The target was a cyclophilin TM1367-like domain-containing protein from Thermofilum, with the sequence: MPRKIEITIEKFGKQLAVLELKEAQIPLSFSNLSQLTRLVTVVKKAGPLLLINIQLPMSPEGSIASGYKTGEVLTVPSSKSLAIVTQDKDSLPLEVYKAGTVKDGLENLLKLEDGSIVTLKARIIAEEEQTV

The starting design was a three-helix minibinder of 66 residues: MTPWELMQAIAEEIVRLLSLEMPDGSDSEKDAELHRLMRVARRRHRQGRAREFLAMLRRARRRAAQ

The two are predicted to dock like this:
């Protein structure tokens, strides 16, 4: 059963956003990402991306998609980071892989300044929908 | 405790401490202070004194929470 990782992004105790990453999109990196529980880290702005350093190794996934839409979450294995797409783009100068979406709070993430410090809190959601 | 885990514990304590000591401070002001304290923490780590720094932060956080 595919699982999800829900990542809550906080700044000094206030919830800013929730990300949802899907095992079905990142099957090769999911086990490493599942080790993420809590992390204080830095956010960097890089053109159409907001990079969040998670310091975990990740694997290249299957084929790279043709375009990226605002609100998508990507893995960036070369920098051990997640990226949030802040501006629609057809291509990116980095090797990136779609992982999920910003479930809530994209507007708050768009206001973050380069070098902002955030706290990530991750939990694994087992997708168990038994037929009733 | 790995060096990475120690530096994370330090960062977590600084976040808690700044939330308690600067409740009215802007996020930008708290970010600047967090960056400064992390530079101190990295220096203490190179000197082999990061655990001592963490203990100091925990005492400061406990006092701020009273």
């Amino acid at each position: 059963m595919p699982r999800k990782i829900e990542i809550t992004i906080e700044k000094f105790g206030k919830q800013l956003a929730v990300l949802e990453l899907k095992e079905a999109q990142i099957p090769l990196s999911f086990s490493n990402l599942s080790q993420l529980t809590r992390l204080v880290t830095v956010v960097k702005k890089a053109g159409p991306l907001l990079l969040i350093n998670i310091q975990l190794p990740m694997s290249p996934e299957g084929s790279i998609a043709s375009g990226y839409k605002t609100g998508e979450v990507l893995t960036v294995p070369s920098s051990k980071s997640l990226a949030i797409v802040t501006q629609d783009k057809d291509s990116l100068p980095l090797e990136v892989y779609k992982a999920g979406t910003v479930k809530d709070g994209l507007e708050n993430l768009l206001k973050l300044e380069d070098g902002s410090i955030v706290t990530l809190k991750a939990r694994i959601i087992a997708e168990e929908e038994q037929t009733v | 405790m790995t060096p990475w885990e120690l530096m994370q514990a330090i960062a977590e304590e600084i976040v808690r401490l700044l939330s308690l000591e600067m409740p009215d401070g802007s996020d930008s002001e708290k970010d600047a202070e967090l960056h400064r304290l992390m530079r101190v923490a990295r220096r203490r780590h190179r000197q082999g004194r990061a655990r001592e720094f963490l203990a100091m932060l925990r005492r400061a956080r406990r006092r701020a929470a009273q």

The site lay mostly on strands of the target, where the hydrophobic L39, V40 and I117, together with the loop residue F12, were accompanied by the basic K11 and R38. Binder helix 1 met target residues 38 to 40, helix 2 met K11 and residues 115 to 117, and both touched F12. All structures and effects on binding described here were predicted by computation, not measured.

The first step, R44Y in helix 2, was expected to reduce affinity. Neither side chain held a steady contact with the target, so the interface offered no explanation, and the starting design remained the parent sequence.

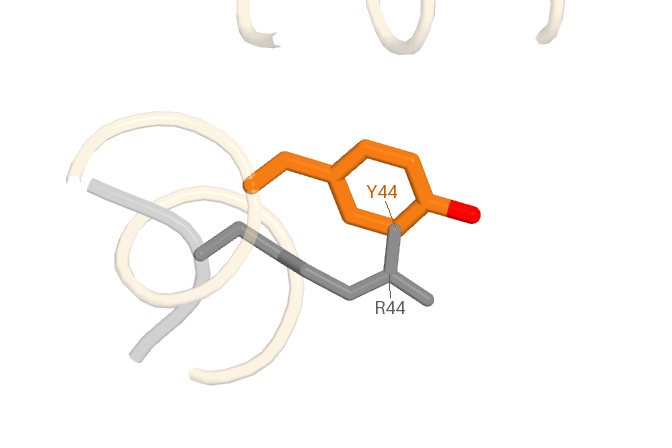
Close-up of R44Y, with the old side chain gray and the new one orange; target residues, blue elsewhere, are too distant to be drawn. Throughout, dashed lines are the polar contacts of just the one model drawn; the text counts only contacts that most of the models share.

A50P in helix 3 also lowered predicted affinity and was discarded. The position lay off the interface, but proline lacks a backbone amide hydrogen and may have disturbed the helix.

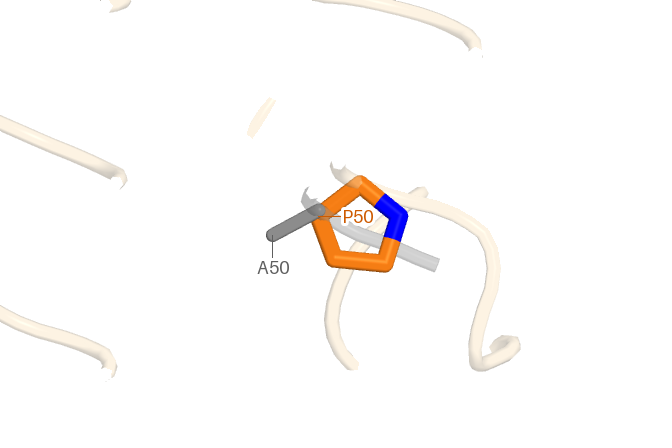
The A50P substitution, with no target residue close enough to be drawn.

With P3E in helix 1, expected affinity was essentially unchanged. Neither residue engaged the target steadily, and proline was retained.

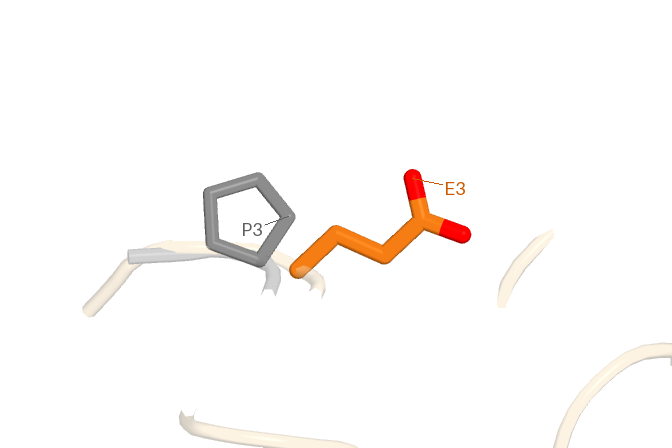
The P3E substitution, with no target residue in range.

The neighbouring substitution W4F was expected to enhance affinity and entered the parent sequence. Tryptophan had rested against target L39 and hydrogen-bonded to Q55, whereas phenylalanine kept only the L39 contact. The hydrogen bond therefore appeared dispensable, and the smaller, wholly nonpolar ring may have suited the leucine better.

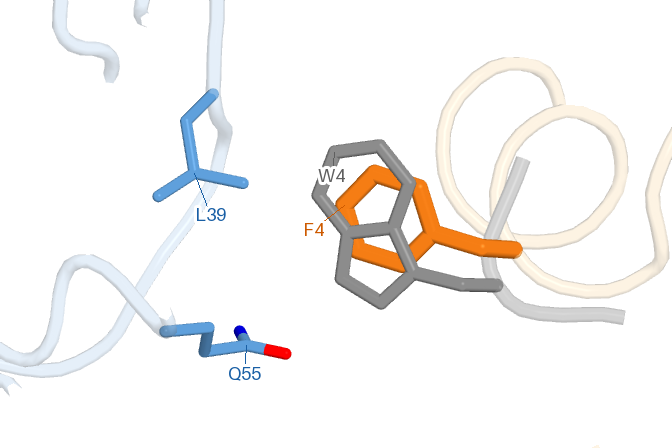
W4F beside target residues L39 and Q55.

H45R in helix 2 made no appreciable difference to predicted affinity and was not adopted. The position had no lasting target contact before or after.

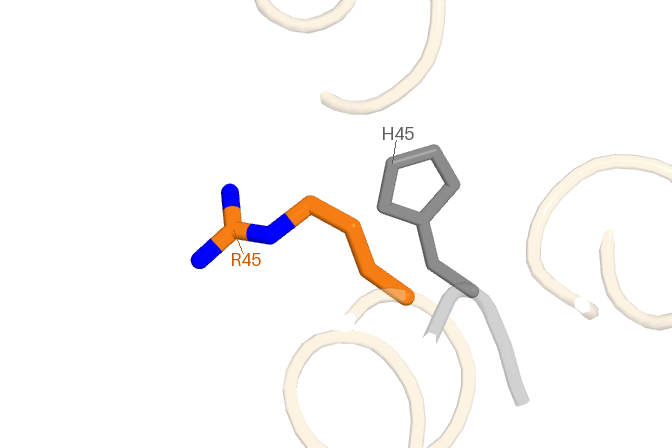
The H45R substitution, with no target residue near enough to show.

In the same helix, H35R was expected to enhance affinity and was carried forward. Like histidine, arginine hydrogen-bonded to the backbone of target G115 and lay against I117, so its own contacts did not explain the gain. Elsewhere, binder S19 acquired a hydrogen bond to the backbone of target F12, which may have contributed.

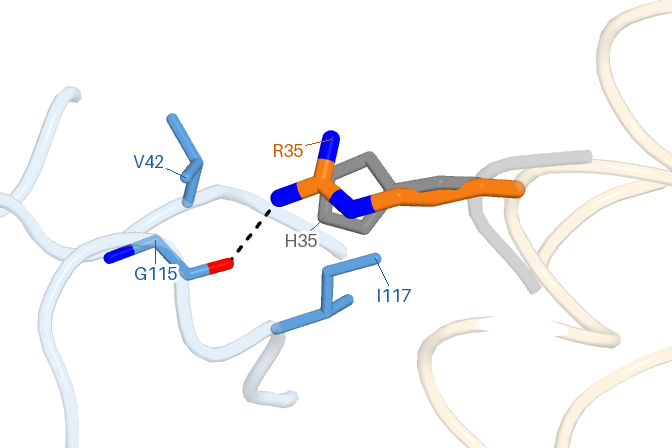
H35R with target residues V42, G115 and I117.

The next step, K30E in helix 2, was expected to reduce affinity sharply and was rejected. Lysine had leaned on target F12, whereas the variant could not be placed reliably on the target. Glutamate offered less hydrocarbon to the ring, and its charge may have been unfavourable near the binder's acidic D27 and D31.

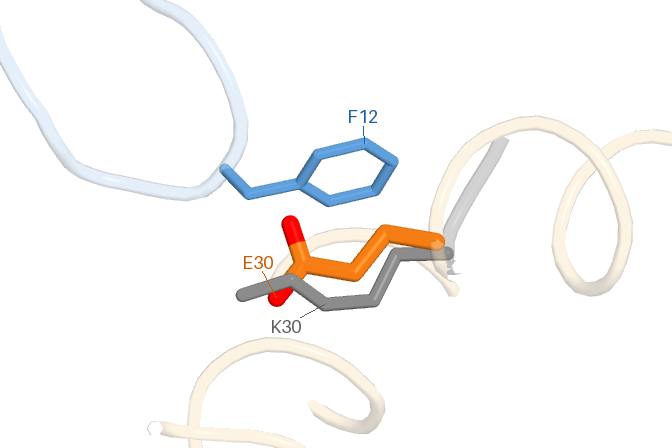
K30E next to target residue F12.

R35Y left expected affinity about level, and arginine stayed. Tyrosine preserved the backbone hydrogen bond to target G115 and the contact with I117, although binder V15 lost touch with target V40. Positive charge thus seemed unnecessary at position 35.

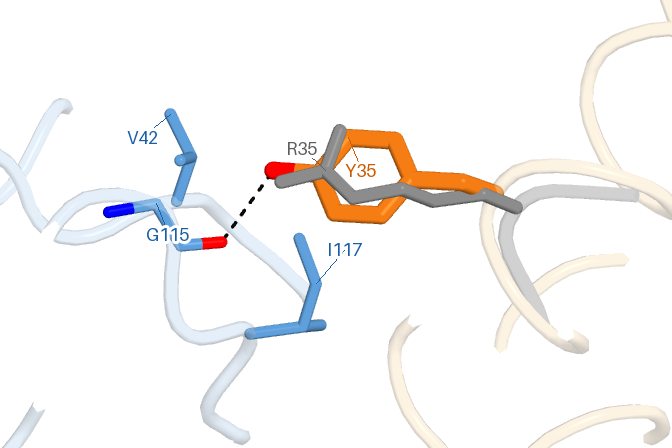
R35Y with target residues V42, G115 and I117.

For D31L in helix 2, a large reduction in affinity was predicted, and aspartate was kept. It had formed a salt bridge with target K11 while touching I117, and with leucine no dependable binding arrangement emerged. A side chain of similar shape but without charge presumably left the lysine without a partner.

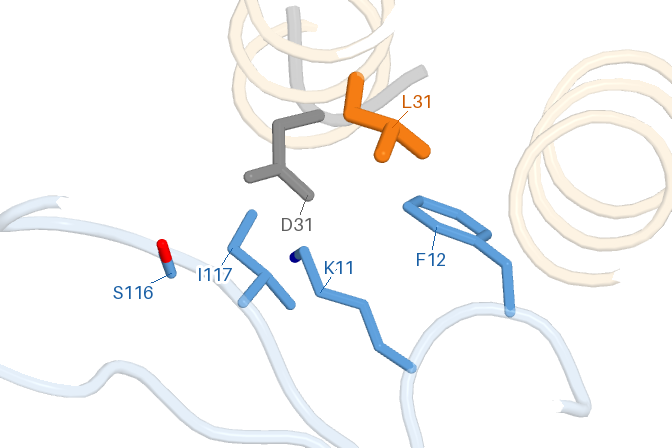
The D31L variant laid onto the earlier design's pose, with target K11, F12, S116 and I117.

One turn along helix 2, L34F was expected to enhance affinity and joined the parent sequence. Leucine had contacted target F12 and I117, while phenylalanine lay against V40 and I117. Binder D31 regained a hydrogen bond to the I117 backbone that had been present at the start, and binder R35 lost its contact with I117. The larger ring plausibly filled the space between the two branched target side chains more completely.

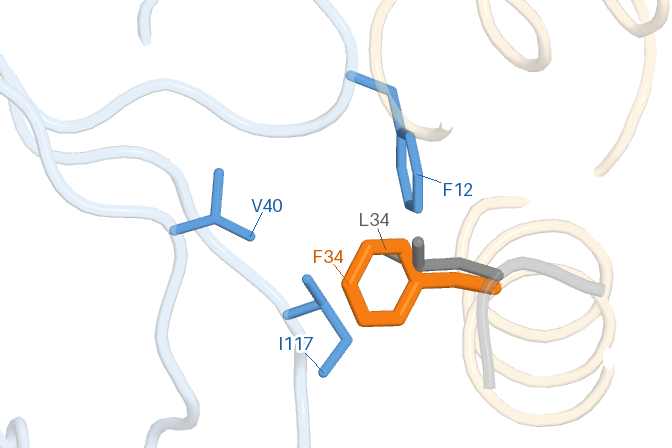
L34F among target residues F12, V40 and I117.

Predicted affinity fell with V15S in helix 1, which was set aside. Valine had nestled against target F12 and V40, but serine only grazed F12 and T119. A small polar group probably left this hydrophobic patch poorly covered.

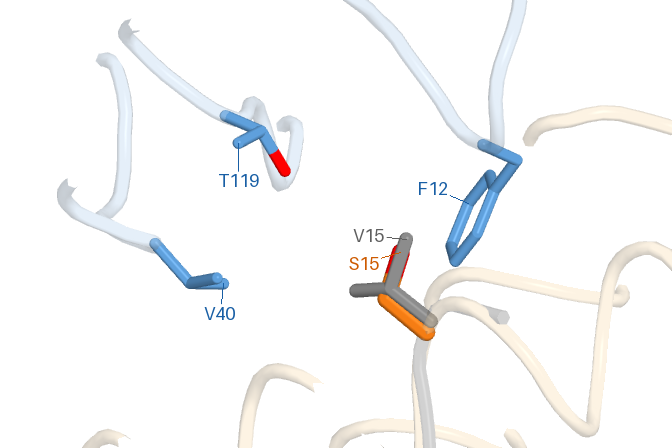
V15S with target residues F12, V40 and T119.

F34A was expected to reduce affinity greatly, so phenylalanine remained. Alanine touched target F12 instead of V40 and I117, and helix 1 changed partners. Binder A11 and V15 lost target V40, and binder E12 lost target R38. Meanwhile, binder F4 reached target N53 and Q55, and A11 reached target I117. These shifts suggested that bulk at position 34 helped to set the position of the whole binder.

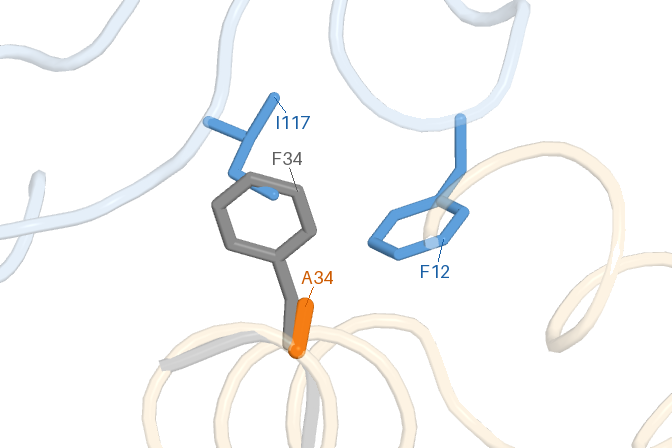
F34A, with the old binder laid onto the new pose, beside target F12 and I117.

A reduction in affinity was expected from Q8M in helix 1, and the parent sequence stood. Glutamine had touched target L39 and hydrogen-bonded to the backbone of V40. Methionine touched both residues but made no such bond, and the added nonpolar contact apparently did not compensate.

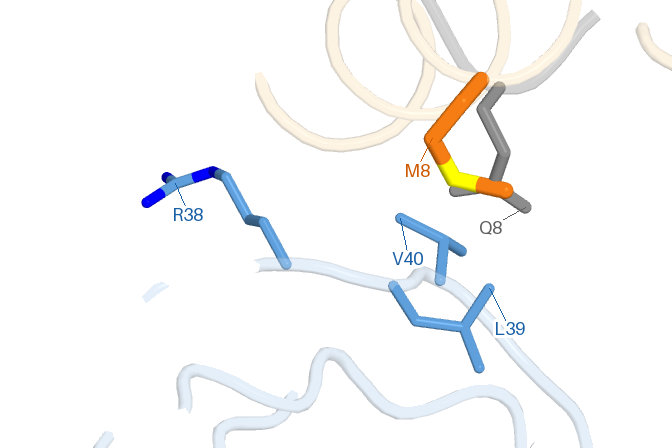
Q8M alongside target residues R38, L39 and V40.

D31E lowered expected affinity and was not retained. Glutamate kept the salt bridge to target K11 and both interactions with I117, and it added contacts with F12 and S116. The contacts alone did not account for the loss, although the longer side chain may have been harder to hold in the same geometry.

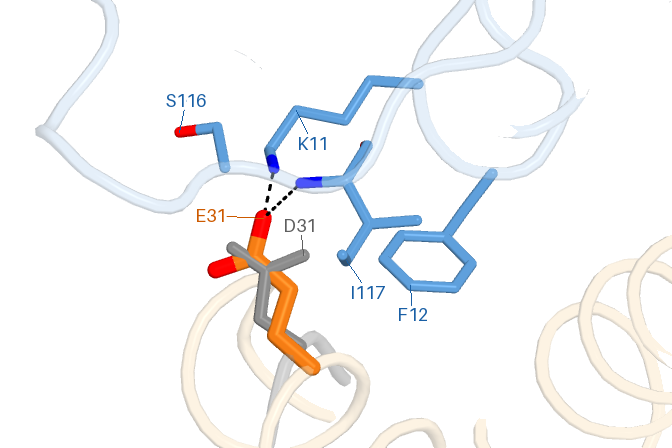
D31E with target residues K11, F12, S116 and I117.

At the same position, D31K was expected to reduce affinity severely and was dropped. The residue lost its salt bridge and backbone hydrogen bond, merely brushing target F12 and residues 114 to 117, probably because target K11 repelled it. Binder D27 formed a salt bridge with K11 instead, without making up the loss.

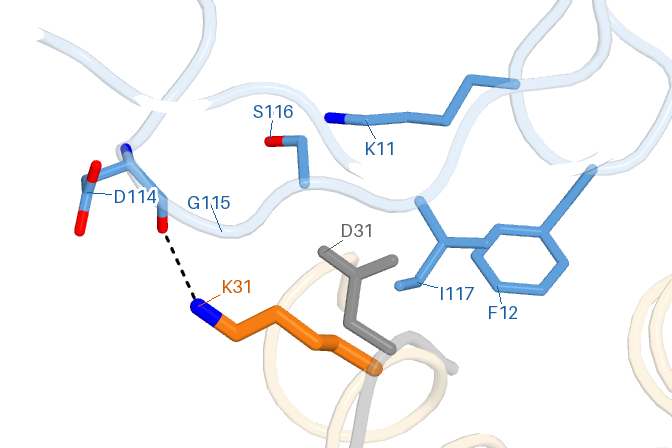
D31K with target residues K11, F12, D114, G115, S116 and I117.

R35S had little effect on predicted affinity, leaving the parent sequence unchanged. Serine gave up the hydrogen bond to target G115 and made no steady contact. Since tyrosine and serine each matched arginine, the earlier gain may have owed more to removing histidine than to introducing arginine.

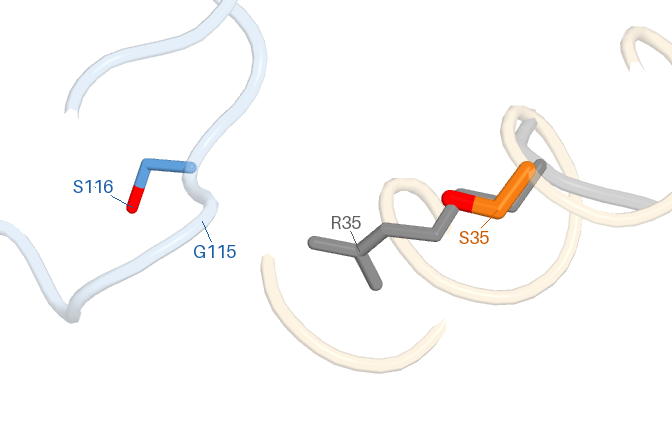
R35S near target residues G115 and S116.

The step to D27S in helix 2 was expected to be neutral for affinity and was not carried forward. Aspartate had rested against target K11, and serine did so too while adding a hydrogen bond. That bond may have been worth little in competition with water.

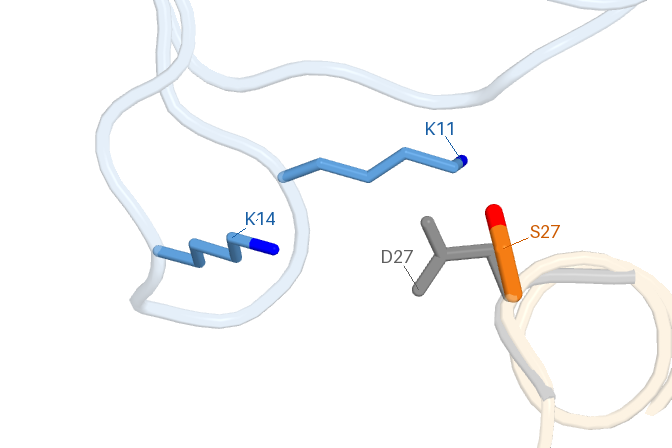
D27S with target residues K11 and K14.

V15Q brought a steep fall in expected affinity, and valine was kept. Glutamine still contacted target F12 and V40 and added a hydrogen bond to T119. However, binder E12 lost target R38, and binder D31 lost its bond to the backbone of target I117. As with serine, polarity seemed ill suited to this patch, and the extra length may have displaced other interactions.

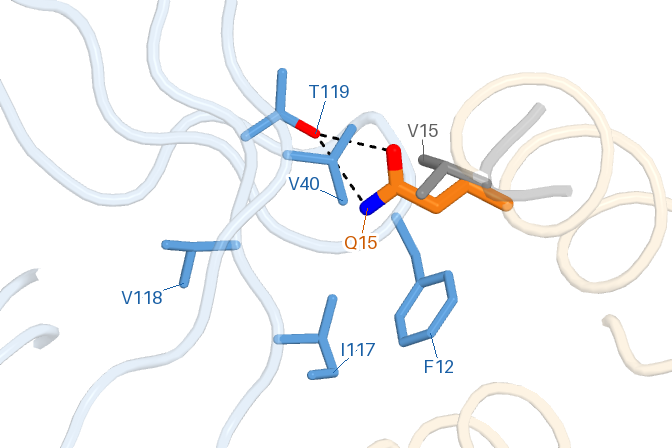
V15Q among target residues F12, V40, I117, V118 and T119.

K30Y was expected to reduce affinity and was rejected. Tyrosine kept the contact that lysine had made with target F12, but binder L18 lost its own contact with that ring. The rigid aromatic group may have crowded a surface that the flexible lysine could share.

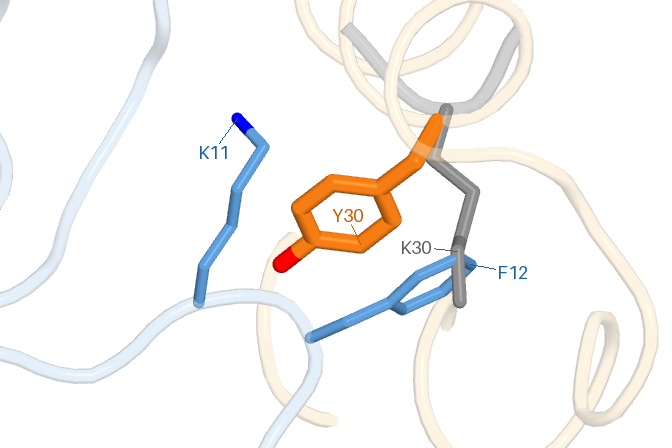
K30Y beside target residues K11 and F12.

The best design combined W4F, H35R and L34F, and was predicted to bind far better than the starting design: MTPFELMQAIAEEIVRLLSLEMPDGSDSEKDAEFRRLMRVARRRHRQGRAREFLAMLRRARRRAAQ

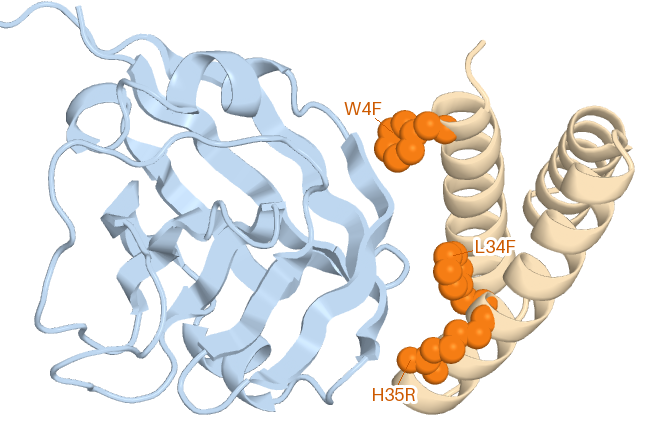
The final complex, with the target pale blue, the binder pale orange and the side chains introduced by W4F, H35R and L34F as orange spheres.

Taken together, the predictions favoured a binder that covered target F12, V40 and I117 with well-fitted hydrophobic side chains: a compact valine at position 15 and a large phenylalanine at 34, supported by binder A11 and L18. Around this core they favoured aspartate at 31, paired with target K11 and the I117 backbone, glutamine at 8 for the V40 backbone, and lysine at 30 against F12. Phenylalanine was preferred to tryptophan at position 4, although it was not among the final design's contacts. Position 35 accepted arginine, tyrosine or serine, and position 27 tolerated serine.

The changes to avoid were polar residues at 15, loss of bulk at 34, loss of the hydrogen bond at 8, glutamate or tyrosine at 30, and lengthening, neutralising or reversing the charge of the acid at 31. Substitutions away from the interface brought no predicted benefit, and an added hydrogen bond or nonpolar contact was not in itself enough to enhance expected affinity.